The target is a glutaredoxin from Pseudomonadota, a member of a family of small thiol redox proteins.

Target sequence: MDKVEVYTKPWCGFCSMVKRLLNSKNINFTEIDIGRNPELKQIMIERSNRHTFPQVFFNGKHIGDCMELYDLDRKGLFDKLFKE

Its site comprises a Cys-Gly-Phe-Cys motif and the neighboring helices and loops, and is engaged by a helical minibinder of 81 residues.

Starting binder sequence: GPQSFRALLELFVAAQEEVQRAAERARSPEEAERAMRRIFDRHARGLSPRQRELLYQALKHQFAGDEEGSYRYLRQLRAEQ

Backbone model:
Amino acid sequence: MDKVEVYTKPWCGFCSMVKRLLNSKNINFTEIDIGRNPELKQIMIERSNRHTFPQVFFNGKHIGDCMELYDLDRKGLFDKLFKE
Amino acid sequence: GPQSFRALLELFVAAQEEVQRAAERARSPEEAERAMRRIFDRHARGLSPRQRELLYQALKHQFAGDEEGSYRYLRQLRAEQ
Repeated sequence: MDKVEVYTKPWCGFCSMVKRLLNSKNINFTEIDIGRNPELKQIMIERSNRHTFPQVFFNGKHIGDCMELYDLDRKGLFDKLFKE
Repeated sequence: GPQSFRALLELFVAAQEEVQRAAERARSPEEAERAMRRIFDRHARGLSPRQRELLYQALKHQFAGDEEGSYRYLRQLRAEQ
């Protein structure tokens, strides 16, 4: 079963946008809202080598942030992220 | 004219709330950034160019979930008041 995970935090505009993109593609995802939990933030950093939000994972593989996913969608390459 | 730091924070919070609502409806990052600029400019009337620069950077970092980056700009803004 394929799994999409999105790390988010409160008051994050890009987080709202990436969720909208995934919903527009009918992609179910698990939202991991870190809130004020430093352990969850650290896990996201270790998995992505990124400090910003959101970060998106497909079957454990880091596939990008909001800007990267929207850019791939604009280029017609979004669906390739979810093949394999 | 110059404003107290507290007034600048109130402006920041009001702009942030409005920007968050616009982001929930935006169809692209570019649309969200344009909305963020327009919303900020409306709230920032009367601020100096330096105040606008620092406060807008704080807003951009918050939008990207980078609280530490946002705080760094707000702290600099306070120091310059």

On the target, Trp11, Phe14, Met17, Met67 and Tyr70 offer nonpolar surface, bordered by basic residues such as Lys9, Arg20 and Lys41. All structures here are models, and every effect on binding is a computed estimate that has not been tested experimentally. Each round makes replacements in the parent, the best design up to that point, and is compared with it.

In round 1, P29A is predicted to weaken binding. The binder's Pro29, in helix 2, rests against the target's Met17, Met67 and Tyr70, whereas the alanine variant cannot be placed with confidence. A methyl group is probably too small to cover this hydrophobic patch. The starting design remains the parent.

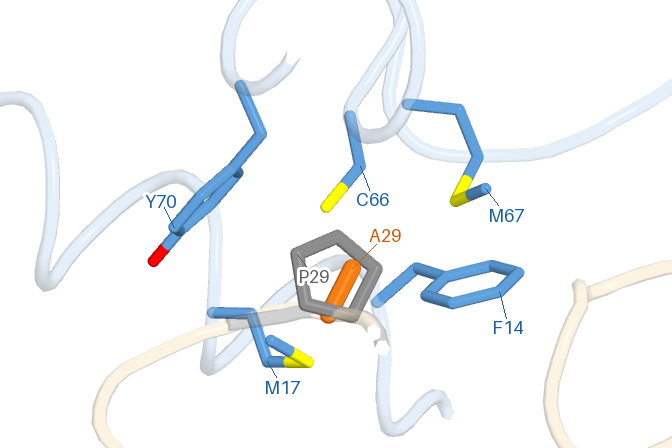
P29A, with the variant laid onto the earlier pose, showing the old side chain in gray, the new one in orange, and target Phe14, Met17, Cys66, Met67 and Tyr70 in blue. Here and below, any dashes link polar atoms that lie close in one sampled model; the discussion ignores those that don't recur across predictions.

Round 2 tests Q62P/E67D, and computed binding goes down. In the parent, Gln62 of helix 3 grazes the target's Trp11 and Cys12, while Glu67 of helix 4 forms a salt bridge with the target's Lys9. The variant has no reliable bound arrangement. Proline could distort the helix and the shorter aspartate could fall short of the lysine, but these effects cannot be separated. Neither replacement is kept.

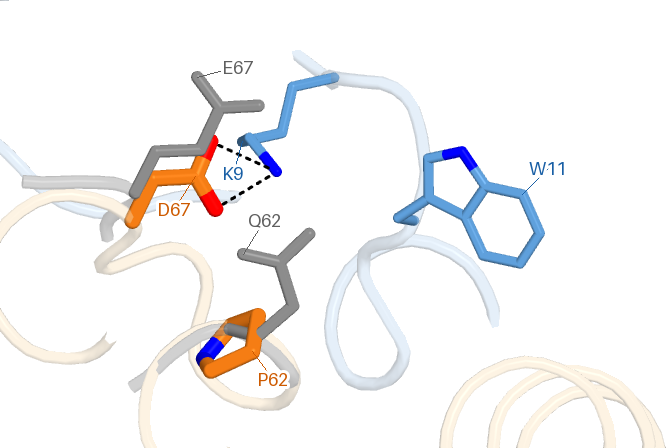
Q62P/E67D beside target Lys9 and Trp11.

With A64R in round 3, predicted binding is much stronger. Like the alanine, the binder's Arg64 in helix 3 lies against the target's Phe14, but the backbone hydrogen bond to the target's Phe53 passes from residue 64 to Gly65. The binder's Gln20 also gains a hydrogen bond to the backbone of target Cys12, and its Pro29 reaches Phe14, although the salt bridge from Glu67 to target Lys9 is lost. The benefit appears to come from a reseating of the whole interface, since the arginine itself forms no salt bridge. This variant becomes the parent.

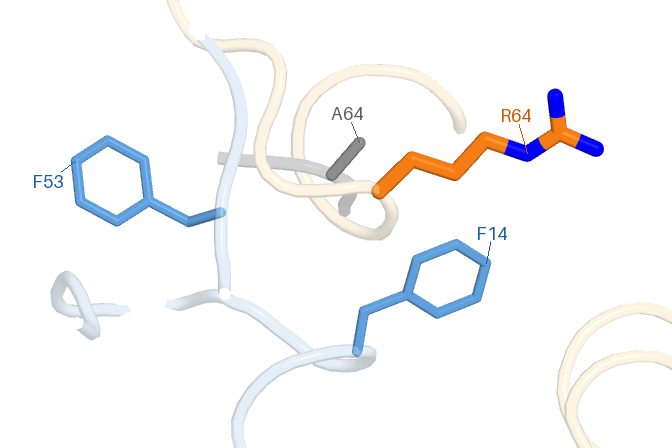
A64R with target Phe14 and Phe53.

Q20E/R64M, in round 4, is predicted to impair binding severely. The parent's Gln20, in helix 1, lies on the target's Trp11 and hydrogen bonds to Ser16 and the Cys12 backbone, while its Arg64 covers target Phe14. No dependable placement emerges for the variant. Glutamate lacks the amide's hydrogen bond donor, and methionine may not preserve the seating obtained with arginine. Either could be responsible, and both are discarded.

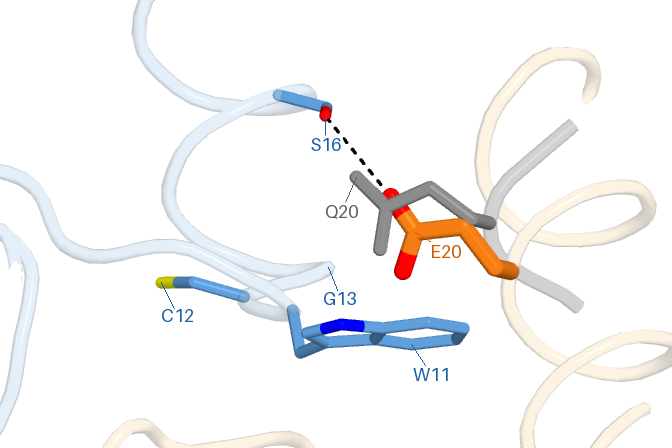
Q20E with target Trp11, Cys12, Gly13 and Ser16.

In round 5, E67R sends computed binding sharply down. In the current parent, Glu67 lies along the target's Lys9 and pairs with its Lys41. Arginine still touches Lys9 but loses the salt bridge and brings a positive charge near the target's Arg36. The binder also loses the hydrogen bonds from Gln20 to target Cys12 and from Gly65 to target Phe53, along with the contact of Asp66 with target Thr52. Repulsion at this basic edge plausibly unsettles the wider interface, and Glu67 stays.

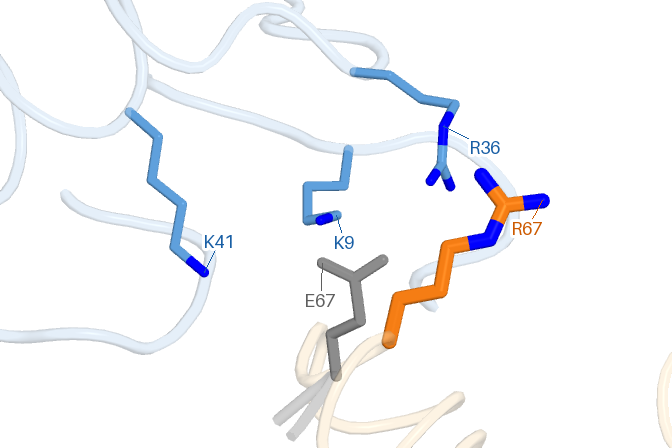
E67R among target Lys9, Arg36 and Lys41.

Round 6 introduces Q62F, which is predicted to be very harmful. The parent's Gln62 now hydrogen bonds to the target's Lys9, and phenylalanine trades that bond for contact with the target's Trp11. The added aromatic packing apparently cannot make up for a polar partner to the lysine, so glutamine is retained.

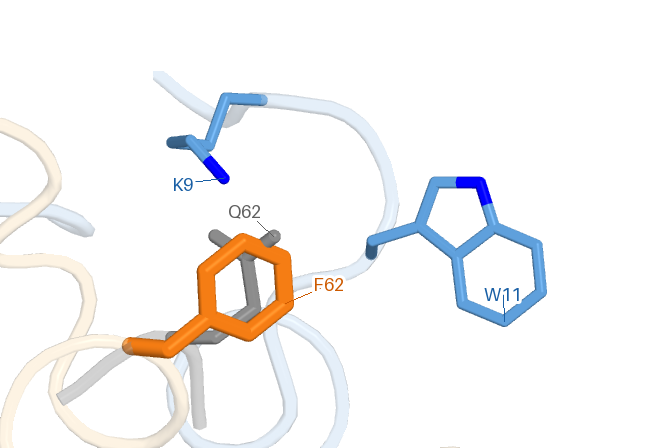
Q62F next to target Lys9 and Trp11.

Predicted binding is far weaker with Q16K/A23H in round 7. Both positions are in binder helix 1, where Gln16 rests on the target's Trp11 and Ala23 on its Gly13. Lys16 finds no lasting partner, and His23 moves onto target Phe14. The binder's Glu17 leaves Trp11, and its Gln20 loses the hydrogen bonds to target Cys12 and Ser16. New contacts with the target's Thr52, Cys66 and Tyr70 do not compensate. A bulky ring where alanine sat close to glycine may displace the helix, although the lysine could also contribute. The parent is unchanged.

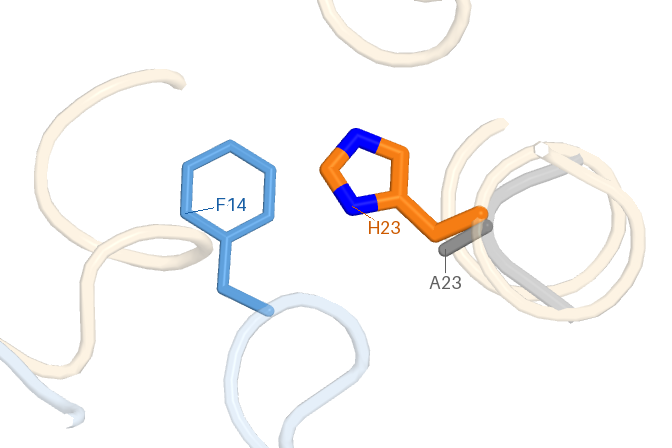
A23H and target Phe14, with the old binder laid onto the new pose.

In round 8, G65D is predicted to weaken binding greatly. Gly65, in the binder loop after helix 3, makes a backbone hydrogen bond with the target's Phe53, and the aspartate variant has no well-defined position on the target. Glycine takes little space and allows backbone angles that other residues disfavor, and either property may matter here. Glycine is kept.

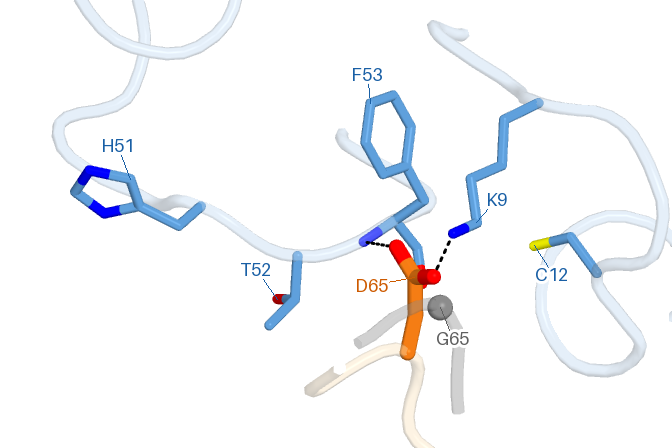
G65D with target Lys9, Cys12, His51, Thr52 and Phe53.

P29I, in round 9, is predicted to improve binding. The binder's Ile29 keeps the proline's contacts with the target's Phe14, Met67 and Tyr70. It gives up target Met17, which the binder's Phe63 now touches. Together with the result for alanine, this suggests that the patch favors a nonpolar side chain of some bulk and does not require the proline ring. The variant, carrying P29I/A64R, is the new parent.

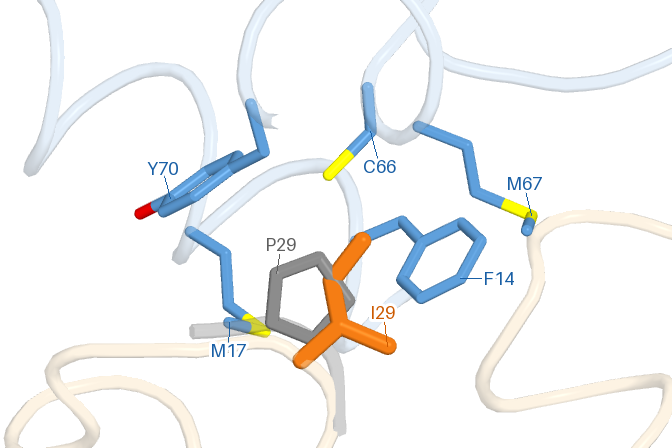
P29I against target Phe14, Met17, Cys66, Met67 and Tyr70.

Round 10 combines R25M/R64P, and computed binding falls steeply. Binder residue 25, in helix 1, only brushes the target's Arg20 before and after. Pro64 touches the target's Phe14 and Thr52 and takes back the backbone bond to Phe53 from the binder's Gly65. The binder's Glu67 regains its salt bridge with target Lys9, while Gln62 loses its hydrogen bond to that lysine and Asp66 leaves Thr52. This resembles the starting arrangement and points toward the proline, though it is not tested alone. Both replacements are dropped.

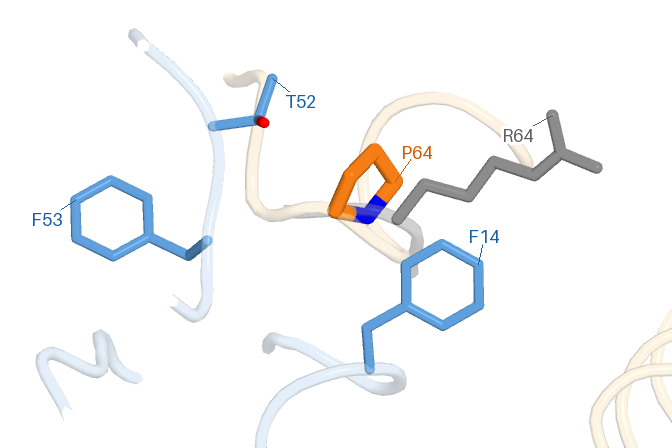
R64P with target Phe14, Thr52 and Phe53.

In round 11, E17R/F63Y is predicted to be harmful. The binder's Arg17 lies on target Trp11 as the glutamate does. Its Tyr63, in helix 3, retains the phenylalanine's backbone hydrogen bonds to the target's Gly13 and Phe14 and its packing against these residues and Met17. The unchanged contacts do not explain the decline, and the parent stands.

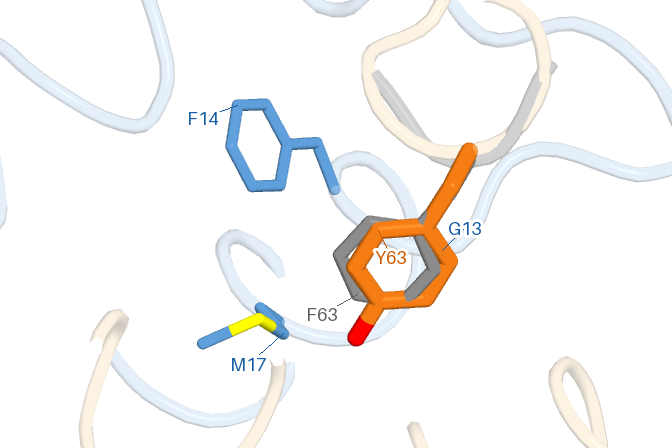
F63Y with target Gly13, Phe14 and Met17.

Round 12 makes the conservative replacement E33Q, and predicted binding is much weaker. The binder's Glu33, in helix 2, has only a marginal contact with the target's Phe14, and glutamine has no persistent one. So small a difference does not account for the outcome. The negative charge may support the binder's own fold or complement the basic site from a distance. Glu33 is retained.

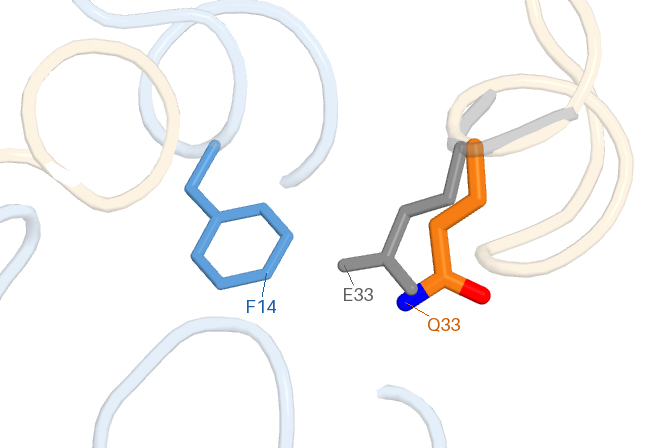
E33Q near target Phe14.

E33P, in round 13, is also predicted to impair binding strongly. Pro33 makes no stable contact with the target, and the backbone bond between binder Gly65 and target Phe53 disappears. Proline may disturb helix 2, but since glutamine suits helices and also fares poorly, loss of the carboxylate is the likelier shared cause. The replacement is not adopted.

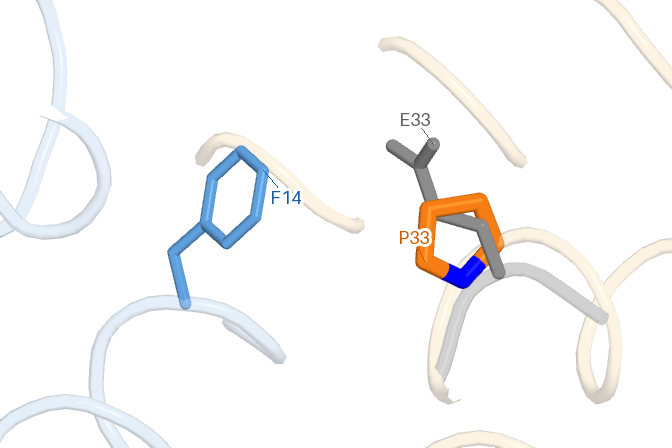
E33P near target Phe14.

For I29M/G65Y in round 14, computed binding goes down by a wide margin. The parent uses Ile29 to cover the target's Phe14, Met67 and Tyr70, and Gly65 to bond with its Phe53. The variant cannot be positioned with any certainty. Removing Gly65 is already costly on its own in round 8, so the tyrosine may be sufficient cause, leaving methionine at 29 unresolved. Neither is carried forward.

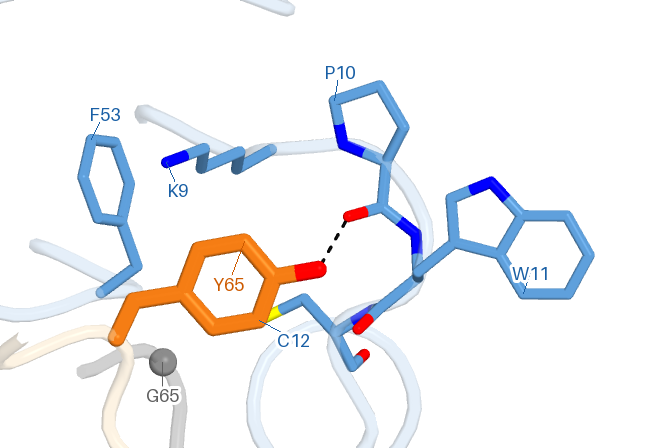
G65Y with target Lys9, Pro10, Trp11, Cys12 and Phe53.

In round 15, A32S/F63L is predicted to weaken binding substantially. The binder's Ser32, in helix 2, still touches the target's Met17 but places a hydroxyl against a nonpolar side chain. Leu63 stays on the target's Gly13 and Phe14, yet loses the backbone bond to Gly13 and the contact with Met17. The binder's Ala23 and Ala26 now meet Met17, and its Gln62 no longer bonds to target Lys9. Leucine may position the end of helix 3 less well than a flat ring, though the serine could share the cost. The parent is kept.

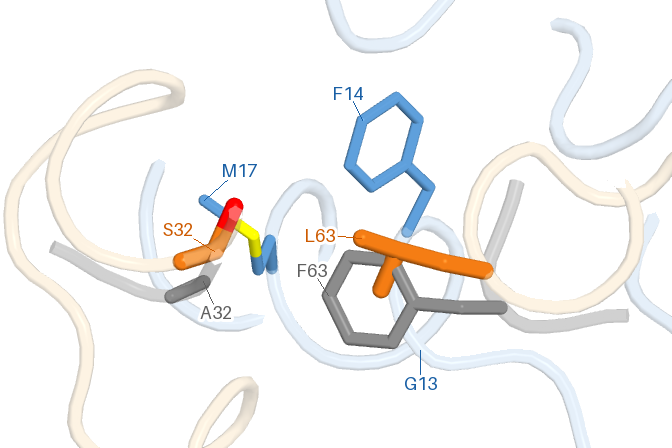
A32S/F63L with target Gly13, Phe14 and Met17.

V13I/F63H, in round 16, is predicted to strengthen binding. Binder residue 13, in helix 1, has no sustained target contact as either valine or isoleucine. His63 preserves the backbone bonds and packing with the target's Gly13 and Phe14 but no longer reaches Met17. No new contact explains the gain. The smaller ring may fit more comfortably, or isoleucine may stabilize the binder, and neither can be credited alone. Both replacements enter the parent.

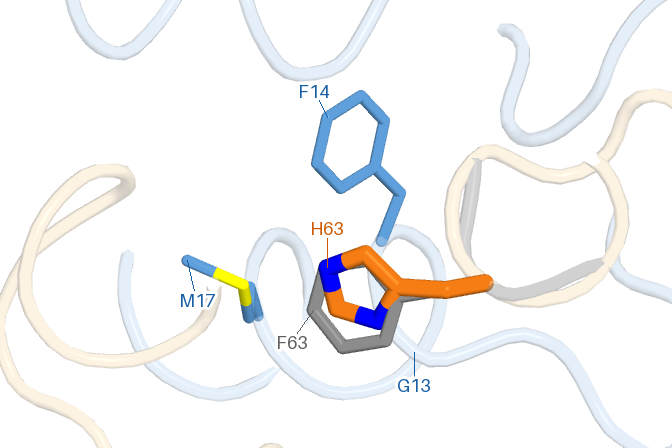
F63H with target Gly13, Phe14 and Met17.

Round 17 tests Q62I, and predicted binding is weaker. The binder's Ile62 only skims the target's Lys9, Trp11, Cys12 and Gly13, and cannot make the glutamine's hydrogen bond to Lys9. As with phenylalanine, a nonpolar group seems a poor exchange for the amide. Gln62 stays.

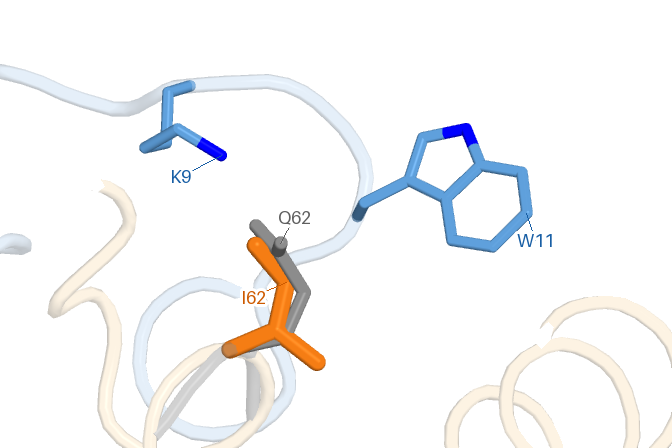
Q62I beside target Lys9 and Trp11.

In round 18, R25E is predicted to be harmless, with binding essentially unchanged. Both arginine and glutamate at this binder position make only glancing contact with the target's Arg20, and reversing the charge creates no salt bridge. This tolerance makes R64P the more likely cause of the decline in round 10. With no gain, the parent is retained.

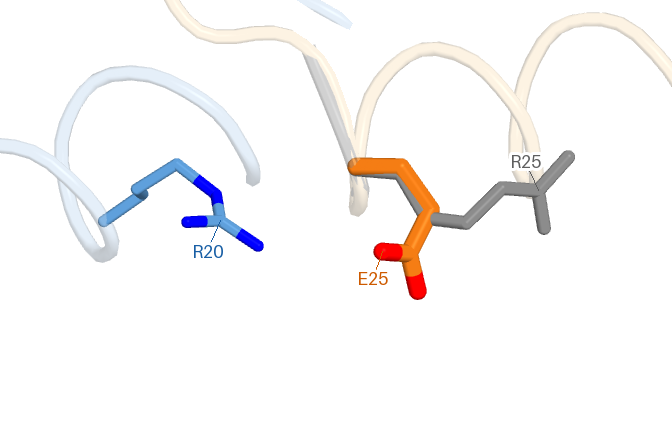
R25E near target Arg20.

The best design is therefore the round 16 variant, which carries V13I/P29I/F63H/A64R. Its interface is modeled with confidence, and its predicted binding is much stronger than that of the starting design.

Final binder sequence: GPQSFRALLELFIAAQEEVQRAAERARSIEEAERAMRRIFDRHARGLSPRQRELLYQALKHQHRGDEEGSYRYLRQLRAEQ

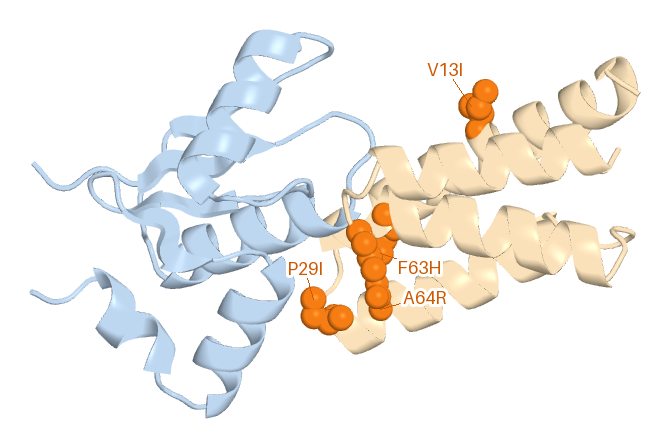
The whole final complex, with the target in pale blue, the binder in pale orange and side chains that differ from the start as orange spheres.

The predictions favor a binder that fits closely against the target's backbone at Gly13, Phe14 and Phe53. Binder positions 63 to 65 carry this fit, with histidine at 63 (obtained together with Ile13), arginine at 64 and glycine at 65. On the hydrophobic patch around target Phe14, Met17 and Tyr70, they favor isoleucine at binder position 29, with Ala32 alongside. In helix 1, the best model keeps Gln16 and Glu17 on target Trp11, the small Ala23 on Gly13, and Gln20 hydrogen bonded to Cys12 and Ser16, although these positions are varied only in pairs.

At the target's basic edge, the predictions favor polar and acidic binder residues: Gln62 bonds to Lys9, Glu67 lies along it, and Glu68 pairs with Lys41 in the final model. They also favor keeping the binder's Glu33 despite its minimal contact, while position 25 tolerates either charge. They disfavor a side chain at 65, a positive charge at 67, nonpolar residues at 62, a residue as small as alanine at 29, and proline at 33 or, less certainly, at 62 and 64.